# An antibody Fv against the helical face of SdhE

The Fv covered a mostly helical surface of FAD assembly factor SdhE from Alphaproteobacteria, where tyrosine, valine and leucine side chains lay among charged and polar ones. All structures and effects on binding described here were computed, and none was measured.

Target sequence: MKTIHKKLLYQSCYIGSKENDLIFGGFAKRYLQVLTQKELELYQDLLSHSDGDLYRWVTRAQPFPHKYQGRLSQLLIEYSLEIGVS

Starting Fv: VH: QVQLVQSGGEVKKPGASVKVSCKASGYTLTNYYTSWVRQAPGQGLEWMGWIDPNSDSEKYAQKVQGRVSMTIDTHTSTANMELRSLRSDDTAVYYCAKGKWGVSPGLPGIGIDVWGQGTTVTVSS VL: DVVMTQSPLSLPVTLGQPASISCRSSQSLVIGKNNYYLSWFQQRPGQSPRRLIYKGSNRDSGVPDRFSGSGSGTDFTLKISRVEAEDVGVYYCMQTFGAAYTFGGGTKVEIK

Predicted complex (target, then binder):
């Protein structure tokens, strides 16, 4: 496992709220290996945002910022819907 | 109506390049990713890559990595695929195809939904 | 890359009889209950491919209900309950879990 994957997995599991740790941690465990290098960089950038922003985007209370809209955000939303967090 | 209309067929020699164009209508090209798929005579479908101009993201199939470039011209609503250093085994029908990424439950997932009519590229000496 | 293995390669069928096409992936294409990264396409002779099924089992708009998709994990099936003349063609599965998409090798359905 690449160093970047280990770092992102750890960060994803410890976002700071129970809901976000579940969503992003579960996502990282299942999807990091299928992301392109550009998508990994985009995901790393996404994780720099606040708990509140991340939660509102992934649960679709607000749309993702335009720069994140694409395959990465689609996969995140699909995983969030699967585990029933809204 | 969603439509993808491709450029006409081409005959090329080995070592040359080809550019296949795909004009989109009935949707905003930058809101979707575009895939390219080819099919050699009598063979199955082979995915070549996708490009998403919205996130400035692309992925190419390993077999064509380094020889292929995919671009979007938003002014003309046209997707382009260029394949360089052509070989005889690049003879195929080349398709562009529309994909959707959506954020709503129940929508089709990541994938390919609408295809162009195909462009025949023949590579012979 | 995810490898897709499709069988049979050729499927002669009597008009009105069922047909079943198998697709197997080298890794699971299913996350949870609802996230299926598998689609099915039909290519009639001389035509571009057309999507039939998305997310494993959902029929695309305008696809007859005689077509159904099923399966989970690494094993997926496309069924045609009663084959009609217009069903002649080649059928492909495709995975989209990986960033690089891959098709199965195709199954040619023909009327015997």
């Amino acid at each position: 496992m690449k160093t970047i994957h280990k770092k992102l997995l750890y960060q994803s599991c410890y976002i700071g709220s129970k809901e976000n740790d579940l969503i992003f941690g579960g996502f990282a465990k299942r999807y990091l290996q299928v992301l392109t290098q550009k998508e990994l960089e985009l995901y790393q950038d996404l994780l720099s945002h606040s708990d509140g922003d991340l939660y509102r985007w992934v649960t679709r209370a607000q749309p993702f910022p335009h720069k994140y809209q694409g395959r990465l955000s689609q996969l995140l939303i699909e995983y969030s819907l699967e585990i029933g967090v809204s | 109506q969603v439509q993808l209309v491709q450029s006409g067929g081409e005959v090329k020699k080995p070592g040359a390049s080809v550019k296949v164009s795909c004009k989109a209508s009935g949707y905003t090209l930058t809101n979707y990713y575009t895939s390219w798929v080819r099919q050699a005579p009598g063979q199955g479908l082979e995915w070549m890559g996708w490009i998403d101009p919205n996130s400035d993201s692309e992925k190419y199939a390993q077999k064509v990595q380094g020889r292929v470039s995919m671009t979007i011209d938003t002014h003309t609503s046209t997707a382009n695929m260029e394949l360089r250093s052509l070989r005889s085994d690049d003879t195929a029908v080349y398709y562009c195809a529309k994909g959707k990424w959506g954020v709503s439950p129940g929508l089709p997932g990541i994938g390919i939904d609408v295809w162009g009519q195909g462009t025949t590229v023949t590579v012979s000496s | 890359d995810v490898v897709m293995t499709q069988s049979p390669l050729s499927l002669p069928v009597t008009l009105g009889q069922p047909a079943s096409i198998s697709c197997r992936s080298s890794q699971s294409l299913v996350i949870g209950k609802n996230n299926y990264y598998l689609s099915w396409f039909q290519q009639r002779p001389g035509q571009s491919p057309r999507r039939l099924i998305y997310k494993g089992s959902n029929r695309d708009s305008g696809v007859p209900d005689r077509f159904s998709g099923s399966g989970s994990g690494t094993d997926f099936t496309l069924k045609i309950s009663r084959v009609e003349a217009e069903d002649v063609g080649v059928y492909y599965c495709m995975q989209t879990f990986g960033a690089a998409y891959t098709f199965g090798g195709g199954t040619k359905v023909e009327i015997k």

The prefixes H: and L: mark the binder's heavy and light chains, and unprefixed residues belong to the target. Numbering is sequential along each chain and follows no antibody scheme. Each step was made on the best design so far and compared with it.

## The edges of the site and CDR-H3

Step 1 changed H:Gly102 to Glu and L:Gly32 to Leu. The first glycine had a backbone hydrogen bond to Gln74, and the second grazed Glu82. Predicted affinity fell. The leucine settled against Tyr79 and Glu82, but nearby L:Lys33 and L:Asn35 lost hydrogen bonds, suggesting that its bulk disturbed CDR-L1.

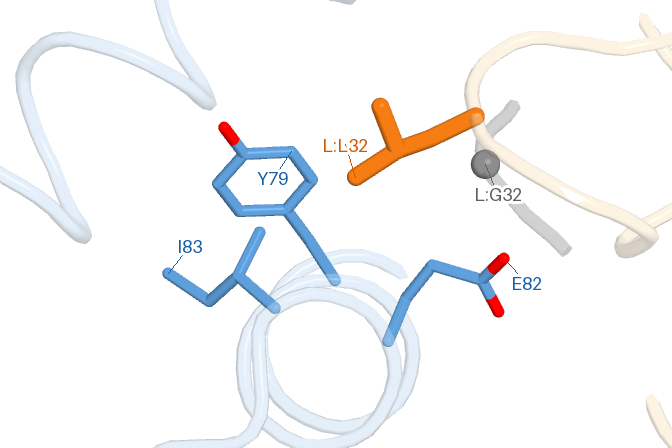
L:Gly32 to Leu, with the old residue gray, the new one orange, and target Tyr79, Glu82 and Ile83 blue. In every panel, a dashed line is a polar contact in that particular model; a bond that most other predictions lack is treated as absent in the text.

Step 2 paired H:Asn54 to His with L:Val30 to Leu. The asparagine had hydrogen-bonded to His66 and the Gln69 backbone, while the valine had no lasting contact. The calculation strongly disfavored the pair. No reliable binding mode emerged to show why.

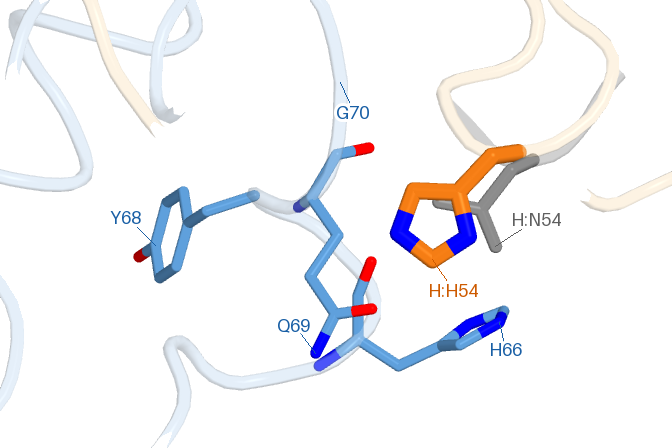
H:Asn54 to His, overlaid on the earlier pose beside His66 and Gln69.

Step 3 changed H:Pro105 to Gly and L:Asn34 to Thr, where the proline had rested on Leu81 and the asparagine had hydrogen-bonded to Glu82. Predicted affinity rose, and both changes were kept. Threonine preserved the bonds to Glu82, and glycine made no steady contact. The contacts did not explain the gain, though CDR-H3 may have relaxed without its proline.

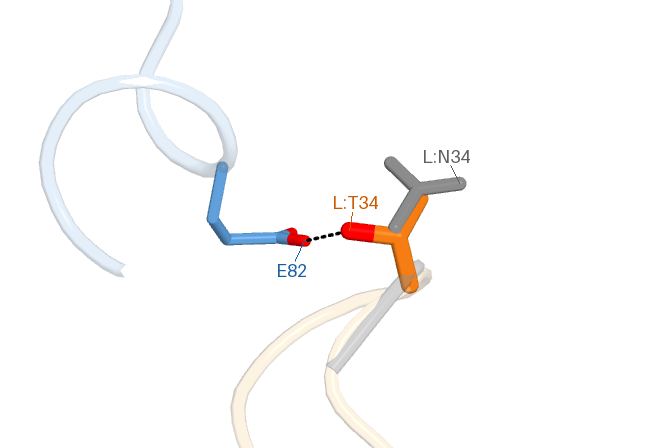
L:Asn34 to Thr beside Glu82.

Step 4 changed H:Trp101 to Lys, H:Val103 to Gln and H:Ser104 to Met. The tryptophan had lain against Gly70 and Arg71, the valine had brushed Gln74, and the serine had no regular partner. The set was predicted to destabilize the complex greatly. The Fv could not be placed with confidence, perhaps because a positive charge replaced an aromatic ring near Arg71.

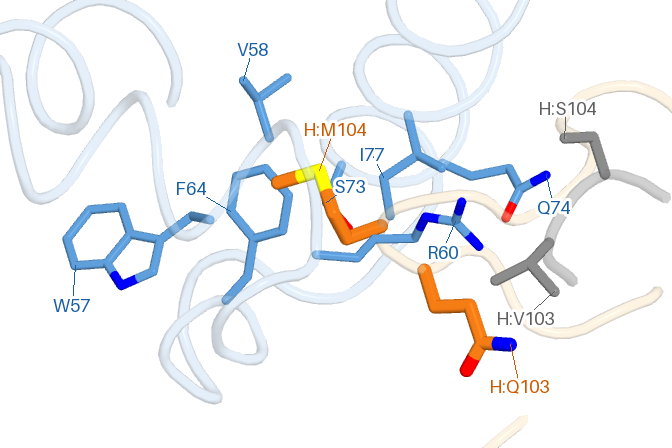
H:Ser104 to Met and H:Val103 to Gln, overlaid on the earlier pose near Arg60, Gln74 and Ile77.

Step 5 combined H:Asn54 to His, H:Gly102 to Asp and L:Val30 to Leu. The asparagine had still bonded to His66 and Gln69 and the glycine backbone to Gln74, with the valine unengaged. Predicted affinity rose sharply, making this the best design so far. H:His54 bonded to His66, and H:Asp102 leaned on Gln74 despite the like charge of nearby Glu78. L:Ser28 and L:Leu30 gained backbone hydrogen bonds to Arg30, and L:Ile31 traded packing on Arg30 and Tyr31 for a backbone bond to Tyr31. This reseating of CDR-L1 probably helped. The contrast with step 2 could reflect the aspartate, the step 3 changes, or both.

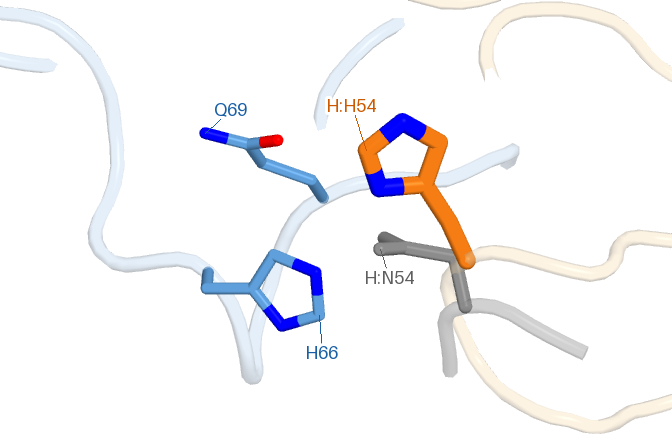
H:Asn54 to His beside His66 and Gln69.

## Around Arg71 and Leu75

Step 6 changed H:Tyr33 to Trp, H:Ser55 to Arg and L:Ser28 to Thr. The tyrosine had packed against Arg71 and bonded to its backbone, H:Ser55 had skimmed Gln69, and L:Ser28 had bonded to Arg30. Predicted affinity fell steeply. No dependable structure resulted, so crowding by the larger residues remained a guess.

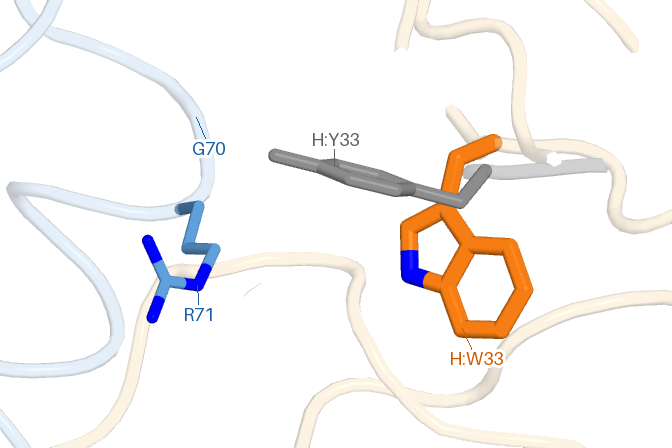
H:Tyr33 to Trp, overlaid on the earlier pose beside Gly70 and Arg71.

Step 7 changed H:Ile110 to His and L:Ile31 to Leu. The former had covered Gln74 and Leu75, and the latter had lain on Glu78 and Glu82 while its backbone bonded to Tyr31. The calculation heavily disfavored the result. The binding mode became uncertain, and either site may have depended on isoleucine's branched, nonpolar shape.

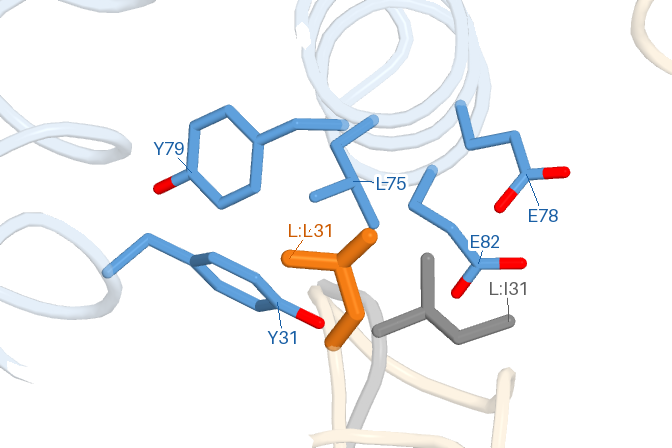
L:Ile31 to Leu among Tyr31, Glu78, Tyr79 and Glu82.

Step 8 brought H:Ser104 to Arg, L:Phe97 to Tyr and L:Ala99 to Leu. The phenylalanine had nestled against Arg30, Tyr31 and Val34, with a backbone bond to Arg71. The serine had just reached Arg60, and the alanine Val34, Thr36 and Arg71. Predicted affinity dropped far, with no trustworthy pose. Repulsion from Arg60 or lack of room around CDR-L3 could have contributed.

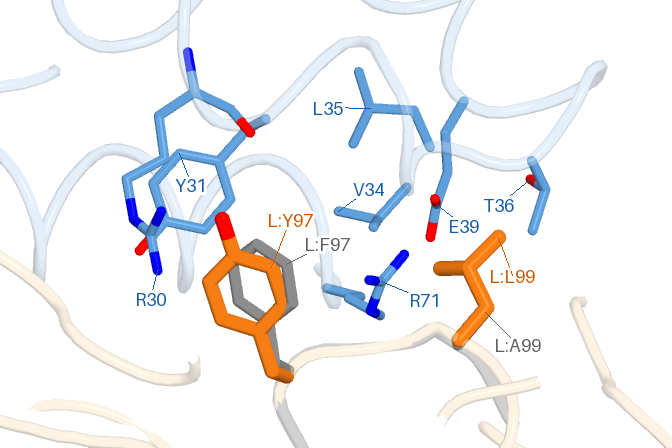
L:Phe97 to Tyr and L:Ala99 to Leu, overlaid on the earlier pose near Tyr31, Val34, Thr36 and Arg71.

Step 9 changed H:Tyr33 to Gln, replacing the ring that packed on and bonded to Arg71, and L:Asn58 to Thr, at a position without steady contact. The pair was predicted to stabilize the complex and was carried forward. Glutamine only grazed Arg71 and threonine stayed unengaged, but H:Trp50 now packed against Thr36 and Arg71. The slimmer residue may have made room for it, outweighing a lost L:Ser28 bond and the approach of H:Asp52 to the like-charged Glu39.

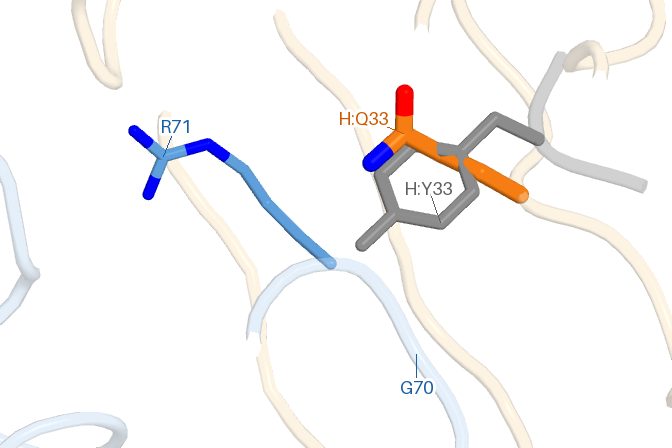
H:Tyr33 to Gln beside Gly70 and Arg71.

Step 10 changed H:Asp56 to Pro, H:Trp101 to Met and L:Ser28 to Asn. The first two had lightly touched Lys38 and Gln74 respectively, and the serine backbone had bonded to Arg30. The calculation strongly disfavored the set. Methionine packed on Gln74 and the Arg30 bond survived, but H:Ser55 lost its backbone pairing with Gln69, and L:Lys33 lost contacts with Glu82 and Ile83. Proline may have distorted CDR-H2.

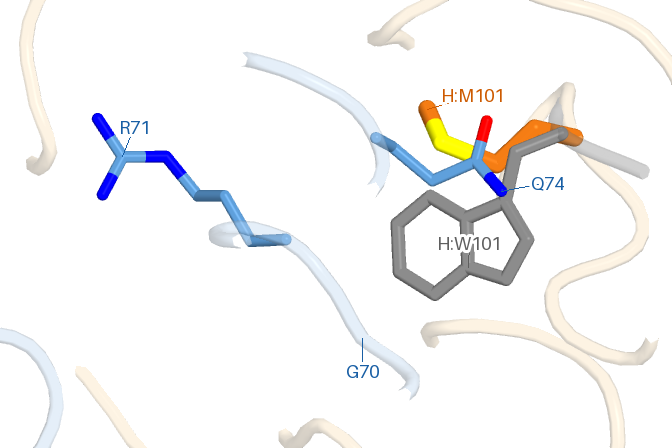
H:Trp101 to Met near Gly70, Arg71 and Gln74.

Step 11 changed H:Ile110 to Leu and L:Leu29 to Phe. The isoleucine had spanned Arg71, Gln74 and Leu75, while L:Leu29 had brushed Arg30. Predicted affinity fell markedly. H:Leu110 no longer reached Arg71, and the phenylalanine found no partner. Despite gains elsewhere, backbone bonds to Gln69 and Tyr31 disappeared, suggesting that loops in both chains had shifted.

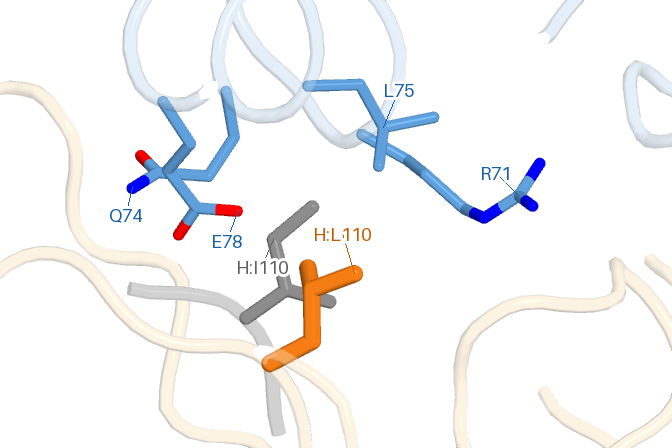
H:Ile110 to Leu against Arg71, Gln74 and Leu75.

Step 12 changed H:Asp52 to Gln and L:Gly98 to Asp. H:Asp52 had sat near Glu39, touching Gly70 and bonding to the Arg71 backbone, and the glycine had skimmed Val34 and Arg71. The pair was predicted to destabilize the complex severely, and its geometry was unresolved. Any relief of repulsion was perhaps outweighed by a poorer fit around Arg71.

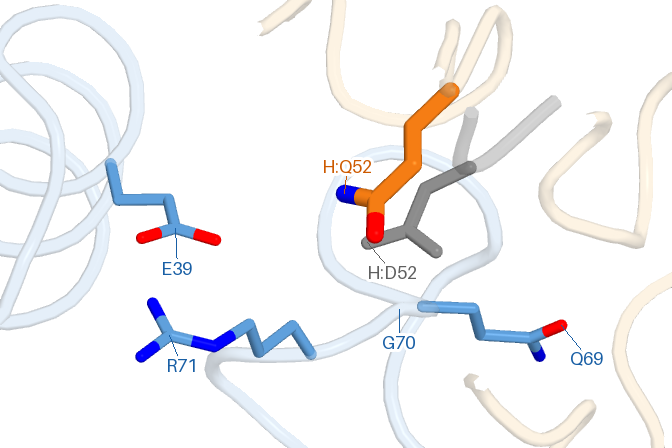
H:Asp52 to Gln near Glu39, Gly70 and Arg71.

## CDR-L1 and the heavy-chain rim

Step 13 changed H:Gly105 to Gln and L:Gly32 to Leu. The first glycine had grazed Arg60, and the second now had a backbone bond to Glu82. The calculation disfavored the variant. Glutamine made no lasting contact, while leucine covered Tyr79, Glu82 and Ile83 but gave up the bond, apparently a poor trade.

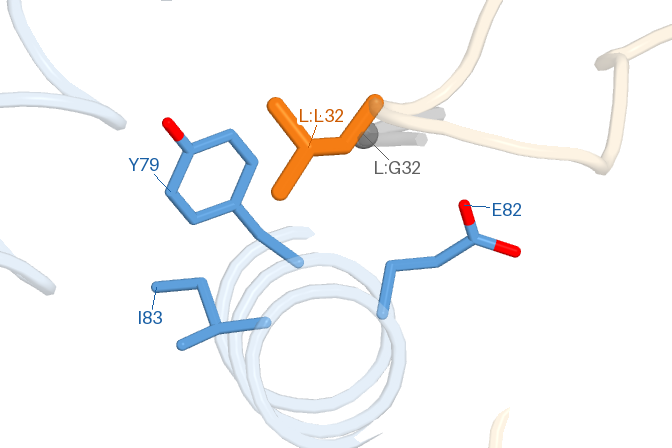
L:Gly32 to Leu beside Tyr79, Glu82 and Ile83.

Step 14 changed H:Asp56 to Glu, at the fringe of Lys38, and L:Ile31 to Ser, where isoleucine had bonded to Tyr31 and rested on Glu78 and Glu82. Predicted affinity fell by a wide margin. No convincing pose was found, possibly because serine was too small and polar to seat the loop.

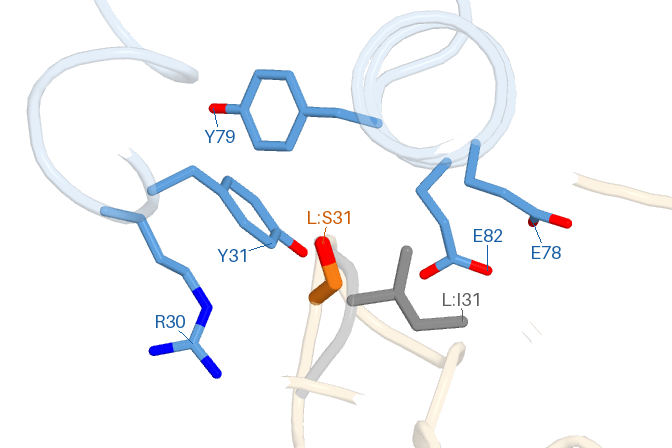
L:Ile31 to Ser, overlaid on the earlier pose near Tyr31, Glu78 and Glu82.

Step 15 changed L:Gly32 to Ile and L:Tyr37 to Trp. The glycine had bonded to Glu82, and the tyrosine had lain against Tyr31 and Leu75. The changes were predicted to destabilize the complex. Tryptophan added a bond to Tyr31 and packing on Glu78, but isoleucine, like leucine before it, exchanged the backbone bond for packing. The loop seemed to prefer glycine here.

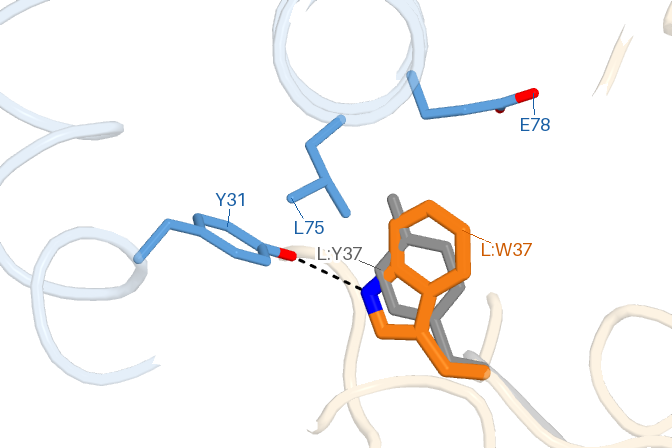
L:Tyr37 to Trp beside Tyr31, Leu75 and Glu78.

Step 16 changed H:His54 to Val, L:Leu30 to Val and L:Thr34 to Asn. Histidine had rested on His66 and Gln69, and the leucine and threonine backbones had bonded to Arg30 and Glu82 respectively. Predicted affinity fell sharply. H:Val54 and L:Asn34 kept those contacts, but L:Val30 disengaged, and the backbone bonds of L:Ser28, L:Ile31 and H:Ser55 vanished. Leucine may have supported the CDR-L1 arrangement gained in step 5.

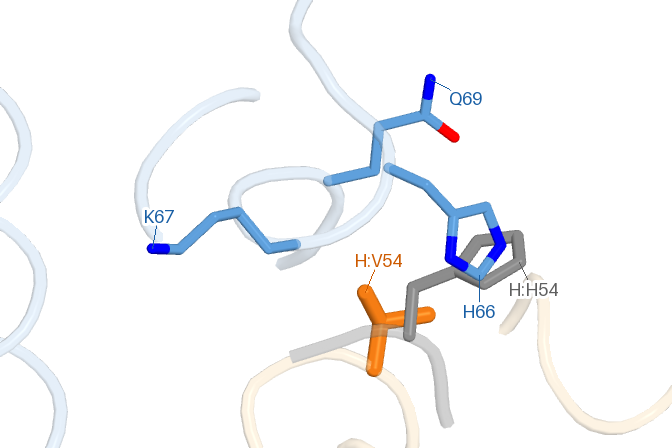
H:His54 to Val beside His66, Lys67 and Gln69.

## The whole interface

The best design came from step 9, with predicted affinity far above that of the start. It carried H:Gln33, H:His54, H:Asp102, H:Gly105, L:Leu30, L:Thr34 and L:Thr58.

Final Fv: VH: QVQLVQSGGEVKKPGASVKVSCKASGYTLTNYQTSWVRQAPGQGLEWMGWIDPHSDSEKYAQKVQGRVSMTIDTHTSTANMELRSLRSDDTAVYYCAKGKWDVSGGLPGIGIDVWGQGTTVTVSS VL: DVVMTQSPLSLPVTLGQPASISCRSSQSLLIGKTNYYLSWFQQRPGQSPRRLIYKGSTRDSGVPDRFSGSGSGTDFTLKISRVEAEDVGVYYCMQTFGAAYTFGGGTKVEIK

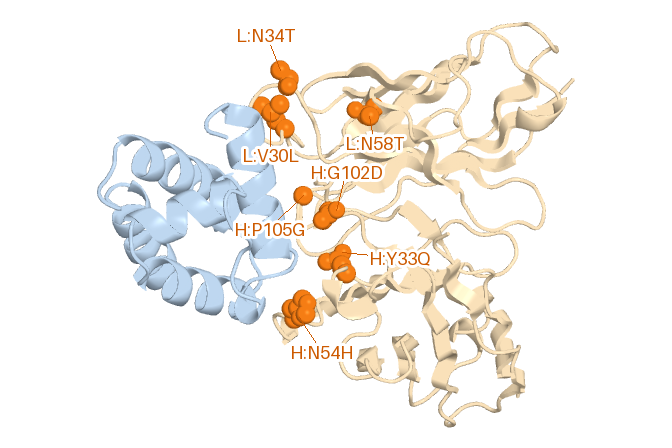
The final complex, with the target pale blue, the binder pale orange and side chains that differ from the start as orange spheres.

Because changes always came in groups, preferences at single positions remained inferences. The predictions favored a CDR-L1 whose backbone bonded to Arg30, Tyr31 and Glu82, with nonpolar L:Leu30 and L:Ile31 followed by a small L:Gly32. At the center, they favored aromatic L:Tyr37 and L:Phe97 and branched H:Ile110 over the patch of Tyr31, Val34 and Leu75, flanked by a salt bridge from L:Lys55 to Glu78. Around Arg71 they favored the H:Trp50 ring, a slim H:Gln33 and a short, hydrogen-bonding H:Asp52, with H:Ser55 holding the Gln69 backbone.

The calculation disfavored variants that enlarged L:Gly32 or CDR-L3 residues, or that replaced L:Ile31, H:Ile110, H:Trp101 or H:Asp56. Extra side-chain packing generally failed to raise predicted affinity when it came at the cost of backbone hydrogen bonds.